Mutations in a minibinder against a Maricaulaceae PIN domain protein

The target was a PIN domain-containing protein from Maricaulaceae, possibly one domain of it: MTPLVVDASAAIAWLVRSQSGPVSEAFIGKLDVYELIAPDVFAWEMANLLRRFALAGVLDLDEGLGELSALDIRHAPSRPAQRIYELAPVAFALKLSVYDTAYLALAVEADAELVSRDRALLTAARAHAIPCHDLSE

The starting design was a 76-residue minibinder: SRRRREEEDEEAARRIESLIERLAELMSKQPKSSPAAVESIVRYFLRLLRTKSGKGAERLIRFIEVMVENLEEDLQ

Co-folded model of the target and the binder:
Amino acid sequence: MTPLVVDASAAIAWLVRSQSGPVSEAFIGKLDVYELIAPDVFAWEMANLLRRFALAGVLDLDEGLGELSALDIRHAPSRPAQRIYELAPVAFALKLSVYDTAYLALAVEADAELVSRDRALLTAARAHAIPCHDLSE
Amino acid sequence: SRRRREEEDEEAARRIESLIERLAELMSKQPKSSPAAVESIVRYFLRLLRTKSGKGAERLIRFIEVMVENLEEDLQ
């Protein structure tokens, strides 16, 4: 199966009805050919987003957590101390945030495609010839 | 076909090594260069090189090429 890096914006489109659109809904049917992966930062971003949407009344937190778990996204091994010395210099050279760089670096490391709704991340992925899927429409 | 594949992998590895050297050179020319940052990025890409062949090596080449292009543009 092909590895696919999932960012928080794509995951939210699948989990929260008000965040979905026709492209993100159609992509759900393709997920079974992919191995879904994410960097460490994805966990913190998702925890924050699910909390915020639940507080806003947009989703039930227990239901959102269950749906996220059902996606079976594998997280890259955590090596936080070493990661500083890898991601900061790469992000500096790419002129990107460290968070966006974490997603791009994982895609290169795993020979993965990328799926996102984030314009800045998608622009960077295309510039680096990383196959990507834009769910923003 | 096995011999041709090995030649292509060796050529890709040499290309990646050349790109890493160019990247290190460009980073060292930055006004606020950091020898530690240059060393870290060289080690990172050398580690990745050891895991790449075929299409994966081509993607790594393109990834480093864009970094080099960005830094060359900054020096203009």
């Amino acid at each position: 199966m092909t590895p696919l890096v999932v960012d928080a914006s794509a995951a939210i489109a699948w989990l929260v009805r008000s965040q979905s659109g026709p492209v993100s809904e159609a992509f759900i049917g393709k997920l079974d050919v992919y191995e879904l992966i994410a960097p460490d930062v994805f966990a913190w971003e998702m925890a924050n987003l699910l909390r915020r949407f639940a507080l806003a009344g947009v989703l039930d937190l227990d239901e959102g957590l269950g749906e996220l778990s059902a996606l079976d996204i594998r997280h890259a091994p955590s090596r936080p101390a070493q990661r500083i010395y890898e991601l900061a210099p790469v992000a500096f050279a790419l002129k990107l945030s460290v968070y966006d760089t974490a997603y791009l670096a994982l895609a290169v490391e795993a020979d993965a495609e990328l799926v996102s709704r984030d314009r800045a991340l998608l622009t960077a992925a295309r510039a680096h010839a990383i196959p990507c899927h834009d769910l923003s429409e | 076909s096995r011999r041709r594949r090995e030649e292509e992998d060796e050529e890709a590895a040499r290309r990646i090594e050349s790109l890493i050297e160019r990247l290190a050179e460009l980073m060292s020319k930055q006004p606020k260069s950091s020898p530690a940052a240059v060393e870290s990025i060289v080690r990172y890409f050398l580690r990745l090189l050891r895991t790449k062949s075929g299409k994966g090596a081509e993607r790594l080449i393109r990834f480093i090429e864009v970094m080099v292009e960005n830094l060359e543009e900054d020096l203009q």

The site was a mostly helical surface of the target, with a hydrophobic patch formed by Pro89, Val90, Leu94 and Val108. Around it lay the target's acidic Glu86, Glu109 and Asp111, along with Lys95 and His128. The binder met this surface with its second and third helices and the loop between them. All structures and binding outcomes here were computed predictions, not measurements. Each design was made from, and compared with, the best one so far, called the reference.

The first design carried R59Y+R62L in helix 3. Arg59 had hydrogen-bonded to the backbone of target Asp111 and Ala112, and Arg62 had rested against target Ala129. For this binder, the pair was predicted to hinder binding. Tyr59 lay against target Ala129 and Pro131, and Leu62 against target His128 and Ala129. The new packing probably did not repay the lost hydrogen bonds, though neither mutation was tested alone.

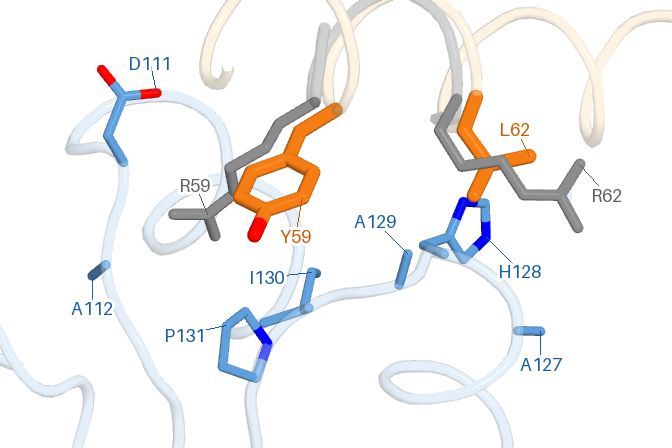
R59Y+R62L near target Asp111, Ala112, His128, Ala129 and Pro131, with old side chains gray, new ones orange and target residues blue. Only one of the repeated predictions is pictured each time, with dashes for its possible hydrogen bonds; the text goes by what most predictions agree on, which may be fewer bonds.

I41V+Y44D+R47M altered helix 2. Ile41 had touched target Pro89 and Val90, Tyr44 had covered target Glu86 and Val90 and hydrogen-bonded to Glu109, and Arg47 had formed a salt bridge with target Glu86. The resulting binder was expected to grip the target less firmly than the reference. Val41 touched target Glu86 and Val90, Met47 made no lasting contact, and Asp44 sat close to target Glu86. Placing an acid beside that glutamate while removing its positive partner plausibly caused repulsion.

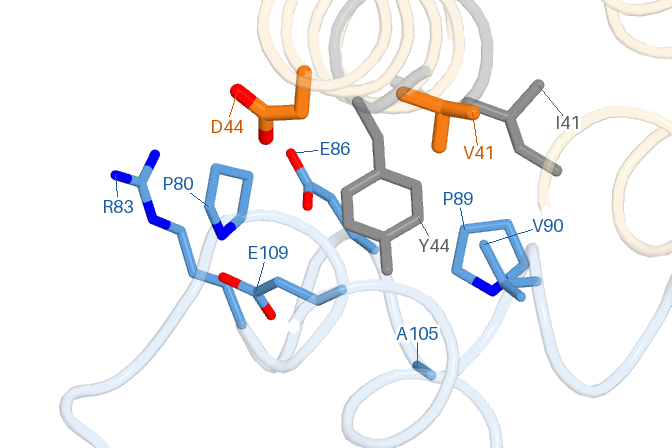
Y44D and I41V with target Glu86, Pro89, Val90 and Glu109.

R14A+S33A replaced a helix 1 residue and a loop residue, neither in steady contact with the target. In the model, this variant engaged the target more strongly than the reference did, and it became the new reference. Neither alanine made a steady contact, but binder Arg59 gained packing against target Pro131, and binder Asn70 against target Lys95. Any benefit was presumably indirect and could not be assigned to either mutation.

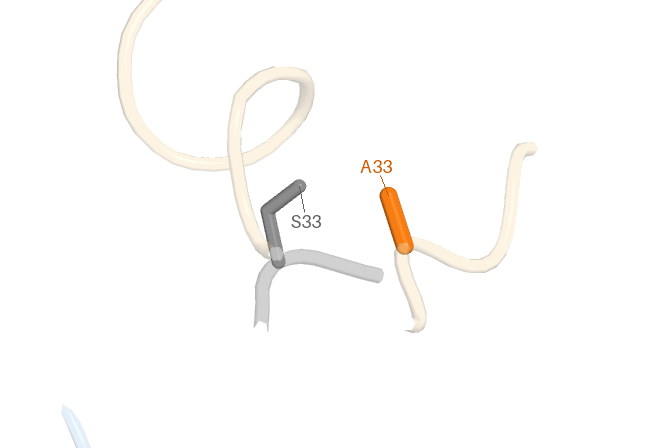
S33A, with no target residue near enough to be drawn.

S40N changed a helix 2 serine that only grazed target Tyr85 in the reference. The swap left a binder predicted to be about equally good, and it was not kept. Asn40 packed more fully against the tyrosine, apparently to little effect.

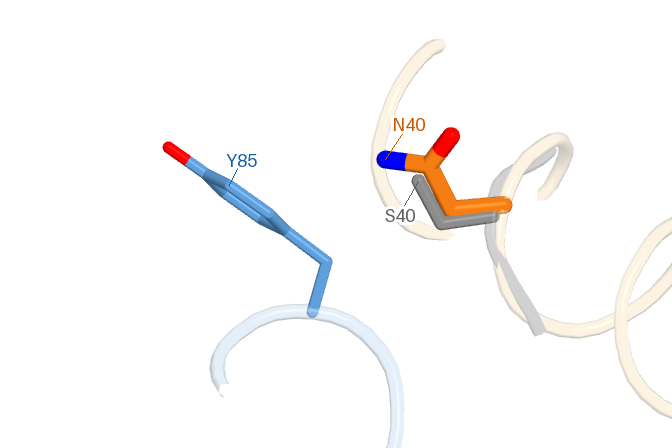
S40N beside target Tyr85.

A13L+V66I+L71V spanned helices 1 and 3. Ala13 had no steady target contact, Val66 had packed against target Leu94 and His128, and Leu71 against target Ala93. Together the mutations were computed to be roughly binding-neutral, and the reference stood. Ile66 additionally reached target Ala127, Val71 nearly lost target Ala93, and Leu13 stayed off the interface. A gain and a loss may have cancelled.

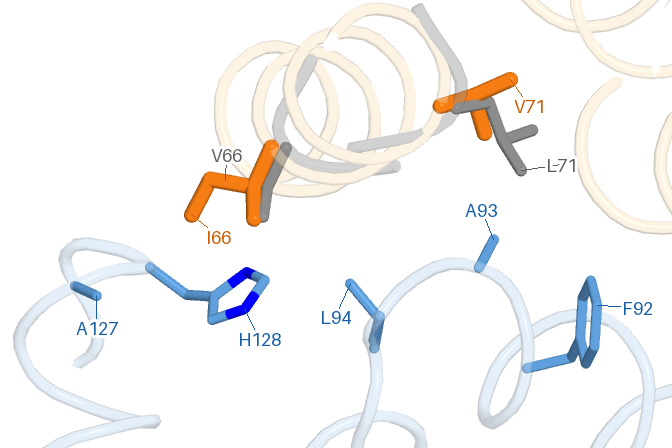
V66I and L71V with target Ala93, Leu94, Ala127 and His128.

Y44N removed the helix 2 ring that lay against target Glu86 and Glu109 and hydrogen-bonded to the latter. It yielded a binder modelled to grip about as firmly as the reference, and it was not adopted. Asn44 made no steady contact and binder Arg47 lost its salt bridge, while binder Ser40 hydrogen-bonded to target Glu86 and binder Met27 met target Pro89. These contacts may have compensated, and losing the ring seemed an insufficient explanation for the earlier Asp44 design's result.

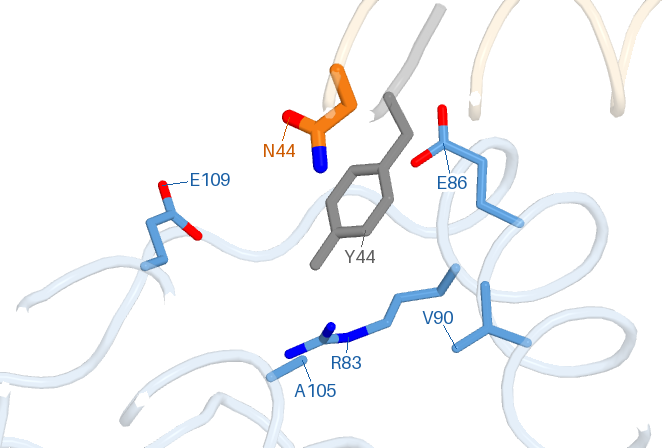
Y44N with target Glu86, Val90 and Glu109.

R47K exchanged the helix 2 arginine that paired with target Glu86 but also sat near the like-charged target Arg79. The variant was predicted to engage the target about as strongly as the reference, which stayed in place. Lys47 merely brushed target Gln82. Giving up an attraction and a repulsion together may have left little net change.

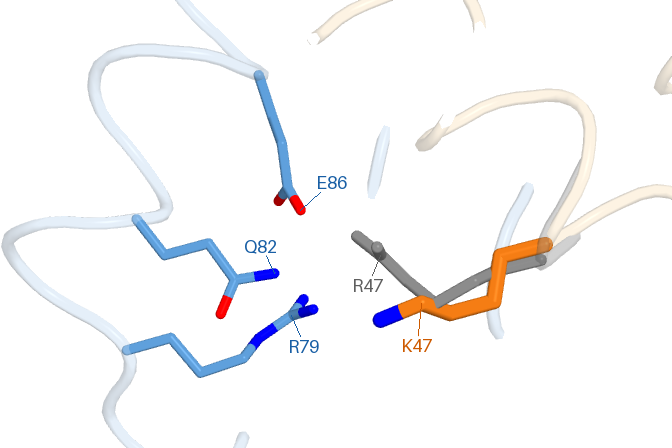
R47K with target Arg79, Gln82 and Glu86.

K52I replaced the loop lysine that hydrogen-bonded to the backbone of target Val108 and Glu109 and formed a salt bridge with target Asp111. Swapping it in left a weaker binder in the prediction. Ile52 had no steady contact, and a new salt bridge from binder Arg59 to target Asp111 apparently did not compensate. The likely reason was that a hydrocarbon side chain cannot donate hydrogen bonds to backbone carbonyls or pair with a carboxylate.

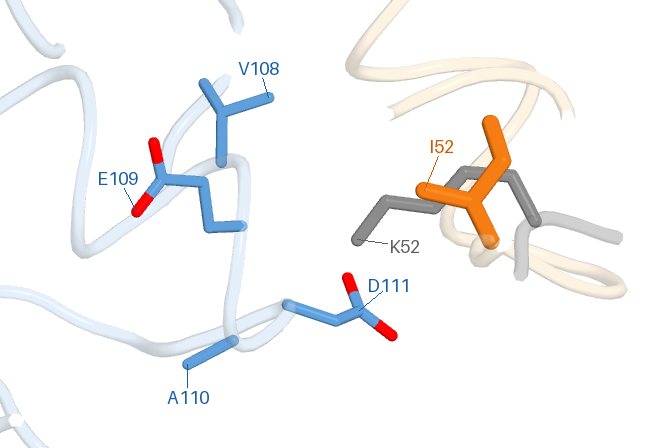
K52I with target Val108, Glu109 and Asp111.

L60I+N70D lay in helix 3, where Leu60 had skimmed target Val108, and Asn70 had hydrogen-bonded to the backbone of target Ala93 and leaned on target Lys95. The pair was predicted to hinder binding severely. Ile60 packed against target Val108, but Asp70 lost steady contact, and binder Lys52 lost its bonds to target Val108 and Asp111. Aspartate lacks asparagine's amide donor, which could explain part of the drop, although the two mutations were not separated.

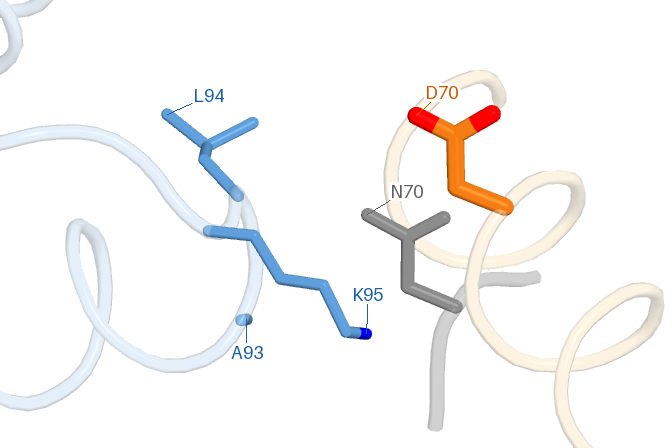
N70D with target Ala93, Leu94 and Lys95.

R47S+K52R+F63T changed the salt-bridge partners of target Glu86 and Asp111, plus the helix 3 phenylalanine nestled among target Val90, Leu94, Val108 and His128. This yielded a binder expected to grip far less firmly than the reference. Ser47 made no steady contact, Arg52 kept the backbone hydrogen bonds without the salt bridge, and Thr63 reached only target His128. Losses of hydrophobic packing and charge pairing probably added up.

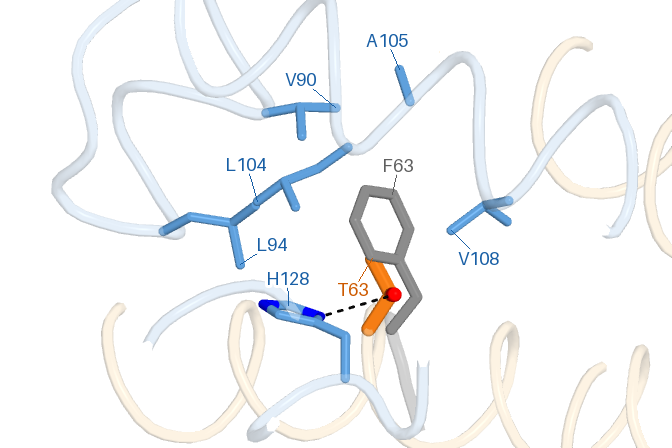
F63T with target Val90, Leu94, Val108 and His128.

F63T alone removed the same ring from the target's hydrophobic patch. As modelled, the variant engaged the target less strongly than the reference did. Thr63 touched and hydrogen-bonded to target His128 but no longer reached Val90, Leu94 or Val108, suggesting that a small polar side chain could not replace the buried ring. The drop was smaller than in the triple mutant, so R47S, K52R or both had probably contributed there.

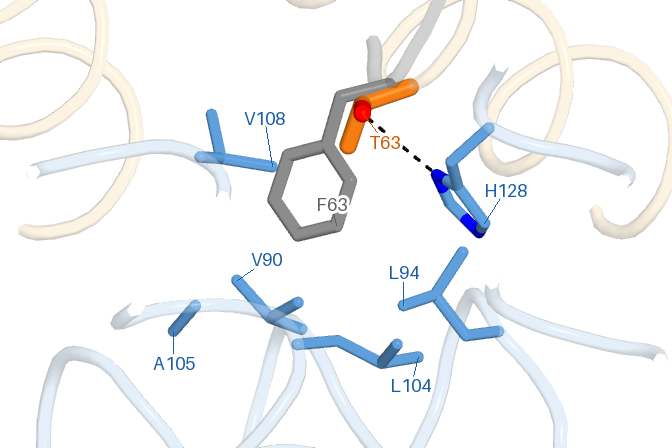
F63T among target Val90, Leu94, Ala105, Val108 and His128.

E25A removed a helix 1 charge that had no lasting contact with the target. The swap left predicted binding about as good as before, and it was not carried forward. Ala25 was likewise off the interface, consistent with the lack of effect.

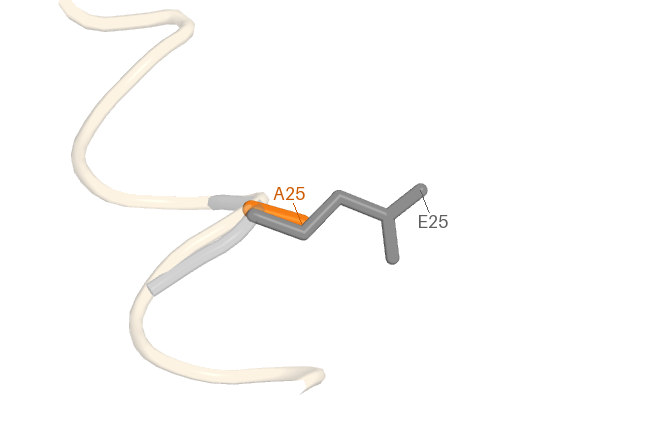
E25A, with no target residue close enough to appear.

L48V shortened the helix 2 leucine that rested on target Glu109. For this binder, the mutation was computed to hinder binding. Val48 scarcely reached the glutamate. Leucine's extra length probably mattered for packing, and valine's lower helix propensity may have added to the cost.

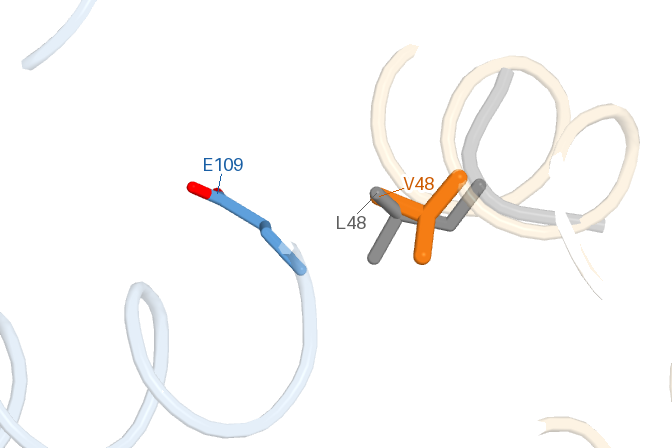
L48V beside target Glu109.

V66I, now alone, enlarged the helix 3 valine lying against target Leu94 and His128. It yielded a binder predicted to grip more firmly, which became the reference. Ile66 kept the same partners, while binder Phe63 gained contact with target Ala105 and binder Ile41 lost target Val90. The added carbon may have improved the fit at the hydrophobic patch, a benefit that A13L or L71V had perhaps masked earlier.

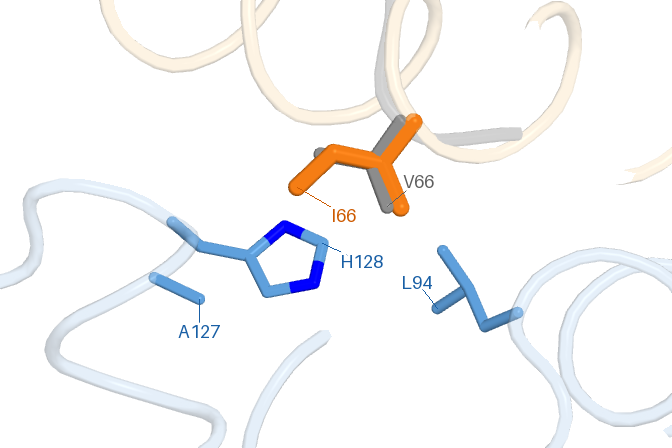
V66I with target Leu94, Ala127 and His128.

K52I was then made in the Ile66 background, where Lys52 still bonded to target Val108, Glu109 and Asp111. The variant was predicted to engage the target less strongly than the reference did. Ile52 only grazed target Val108, and binder Arg59 again paired with target Asp111. The repeat supported the inference that the lysine's polar contacts were hard to replace.

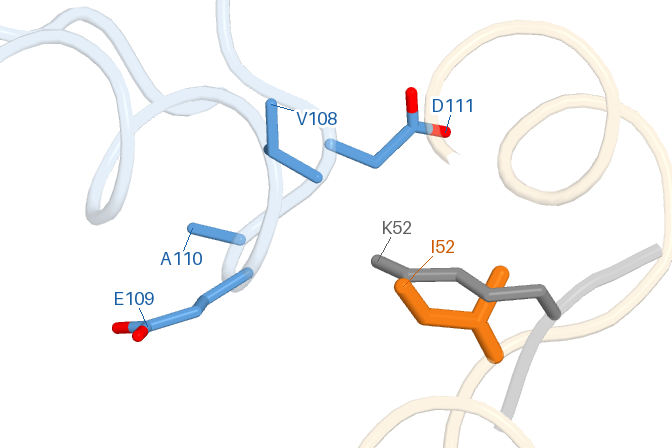
K52I beside target Val108, Glu109, Ala110 and Asp111.

G56Y+D74E altered opposite ends of helix 3. Gly56 had lightly touched target Asp111, and Asp74 had formed a salt bridge with target Lys95. Swapping in the pair left a binder expected to be weaker. Tyr56 packed against target Asp111, while Glu74 only brushed target Phe92 and Lys95. The longer acid may have had the wrong geometry for the salt bridge, though the bulky tyrosine could also have been responsible.

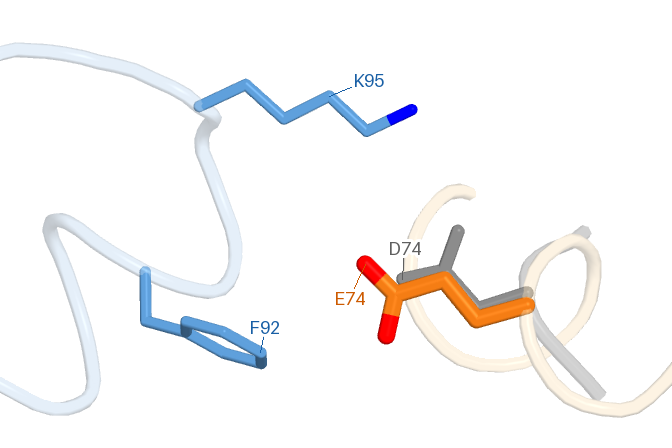
D74E with target Phe92 and Lys95.

K29A+I41L+R62I placed a mutation in each helix. Lys29 had no steady target contact, Ile41 now rested on target Glu86, and Arg62 touched target His128 and hydrogen-bonded to the backbone of target Ala127. The set was predicted to help binding and became the reference. Leu41 packed against target Pro89, Ile62 kept target His128 without the hydrogen bond, and Ala29 remained off the interface. Better nonpolar matching was a plausible cause, but no mutation could be credited individually.

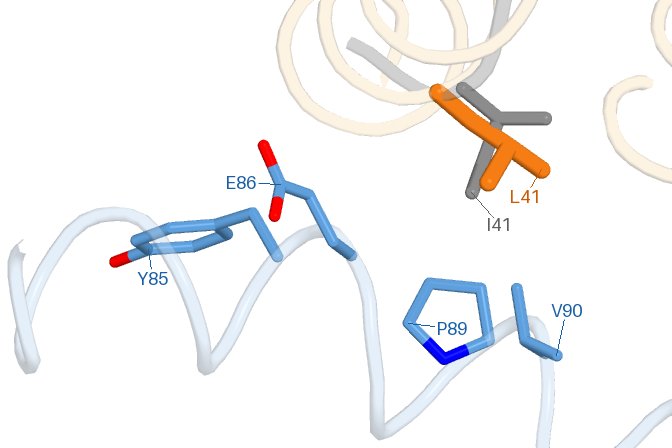
I41L with target Tyr85, Glu86, Pro89 and Val90.

Q30H+L41A+F45L changed a loop glutamine that skimmed target Phe92 and two helix 2 residues, Leu41 on target Pro89 and Phe45 on target Val90. The resulting binder was modelled to grip about as firmly as the reference and was not kept. Ala41 hardly reached the proline and Leu45 lost steady contact, but binder His30 and Lys32 packed against target Phe92, binder Ala37 against target Pro89, and binder Ser40 against target Tyr85. The redistributed packing may have balanced the losses.

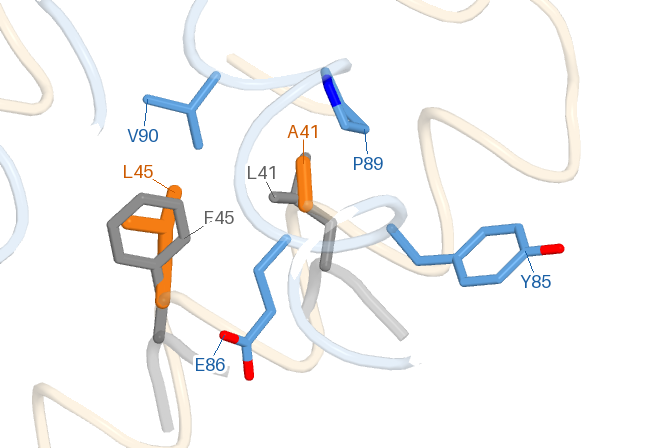
L41A and F45L with target Tyr85, Glu86, Pro89 and Val90.

The best design overall carried R14A+K29A+S33A+I41L+R62I+V66I. It was predicted to bind far better than the starting design, and its interface was modelled with confidence.

Its sequence was: SRRRREEEDEEAAARIESLIERLAELMSAQPKASPAAVESLVRYFLRLLRTKSGKGAERLIIFIEIMVENLEEDLQ

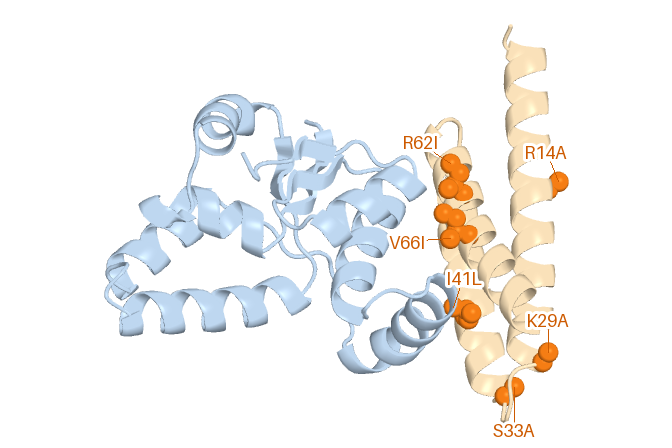
The whole final complex, with the target pale blue, the binder pale orange and side chains that differ from the start as orange spheres.

The predictions favored a binder that covered the target's hydrophobic patch with large nonpolar side chains from helix 3. Binder Phe63 sat at the center, and isoleucine did better than valine at position 66, against target Leu94 and His128. Binder Ile62, Met67 and Leu71 extended that surface, although their individual worth was not established. On helix 2, leucine was preferred to valine at position 48. Binder positions 40, 41, 44, 45 and 47 were more forgiving, at least where other contacts could take over.

Around the patch, the predictions favored well-placed polar groups, most clearly binder Lys52, which bonded to the backbone of target Val108 and Glu109 and paired with Asp111. Evidence from combined mutations also supported keeping the binder's Arg59 and Asn70 as donors to the target backbone, and its Asp74 opposite target Lys95. The models argued against isoleucine at binder position 52, a small polar residue at 63 and a shorter one at 48, and, less certainly, against acids at 44 and 70, where they would face the target's own carboxylates or backbone carbonyls.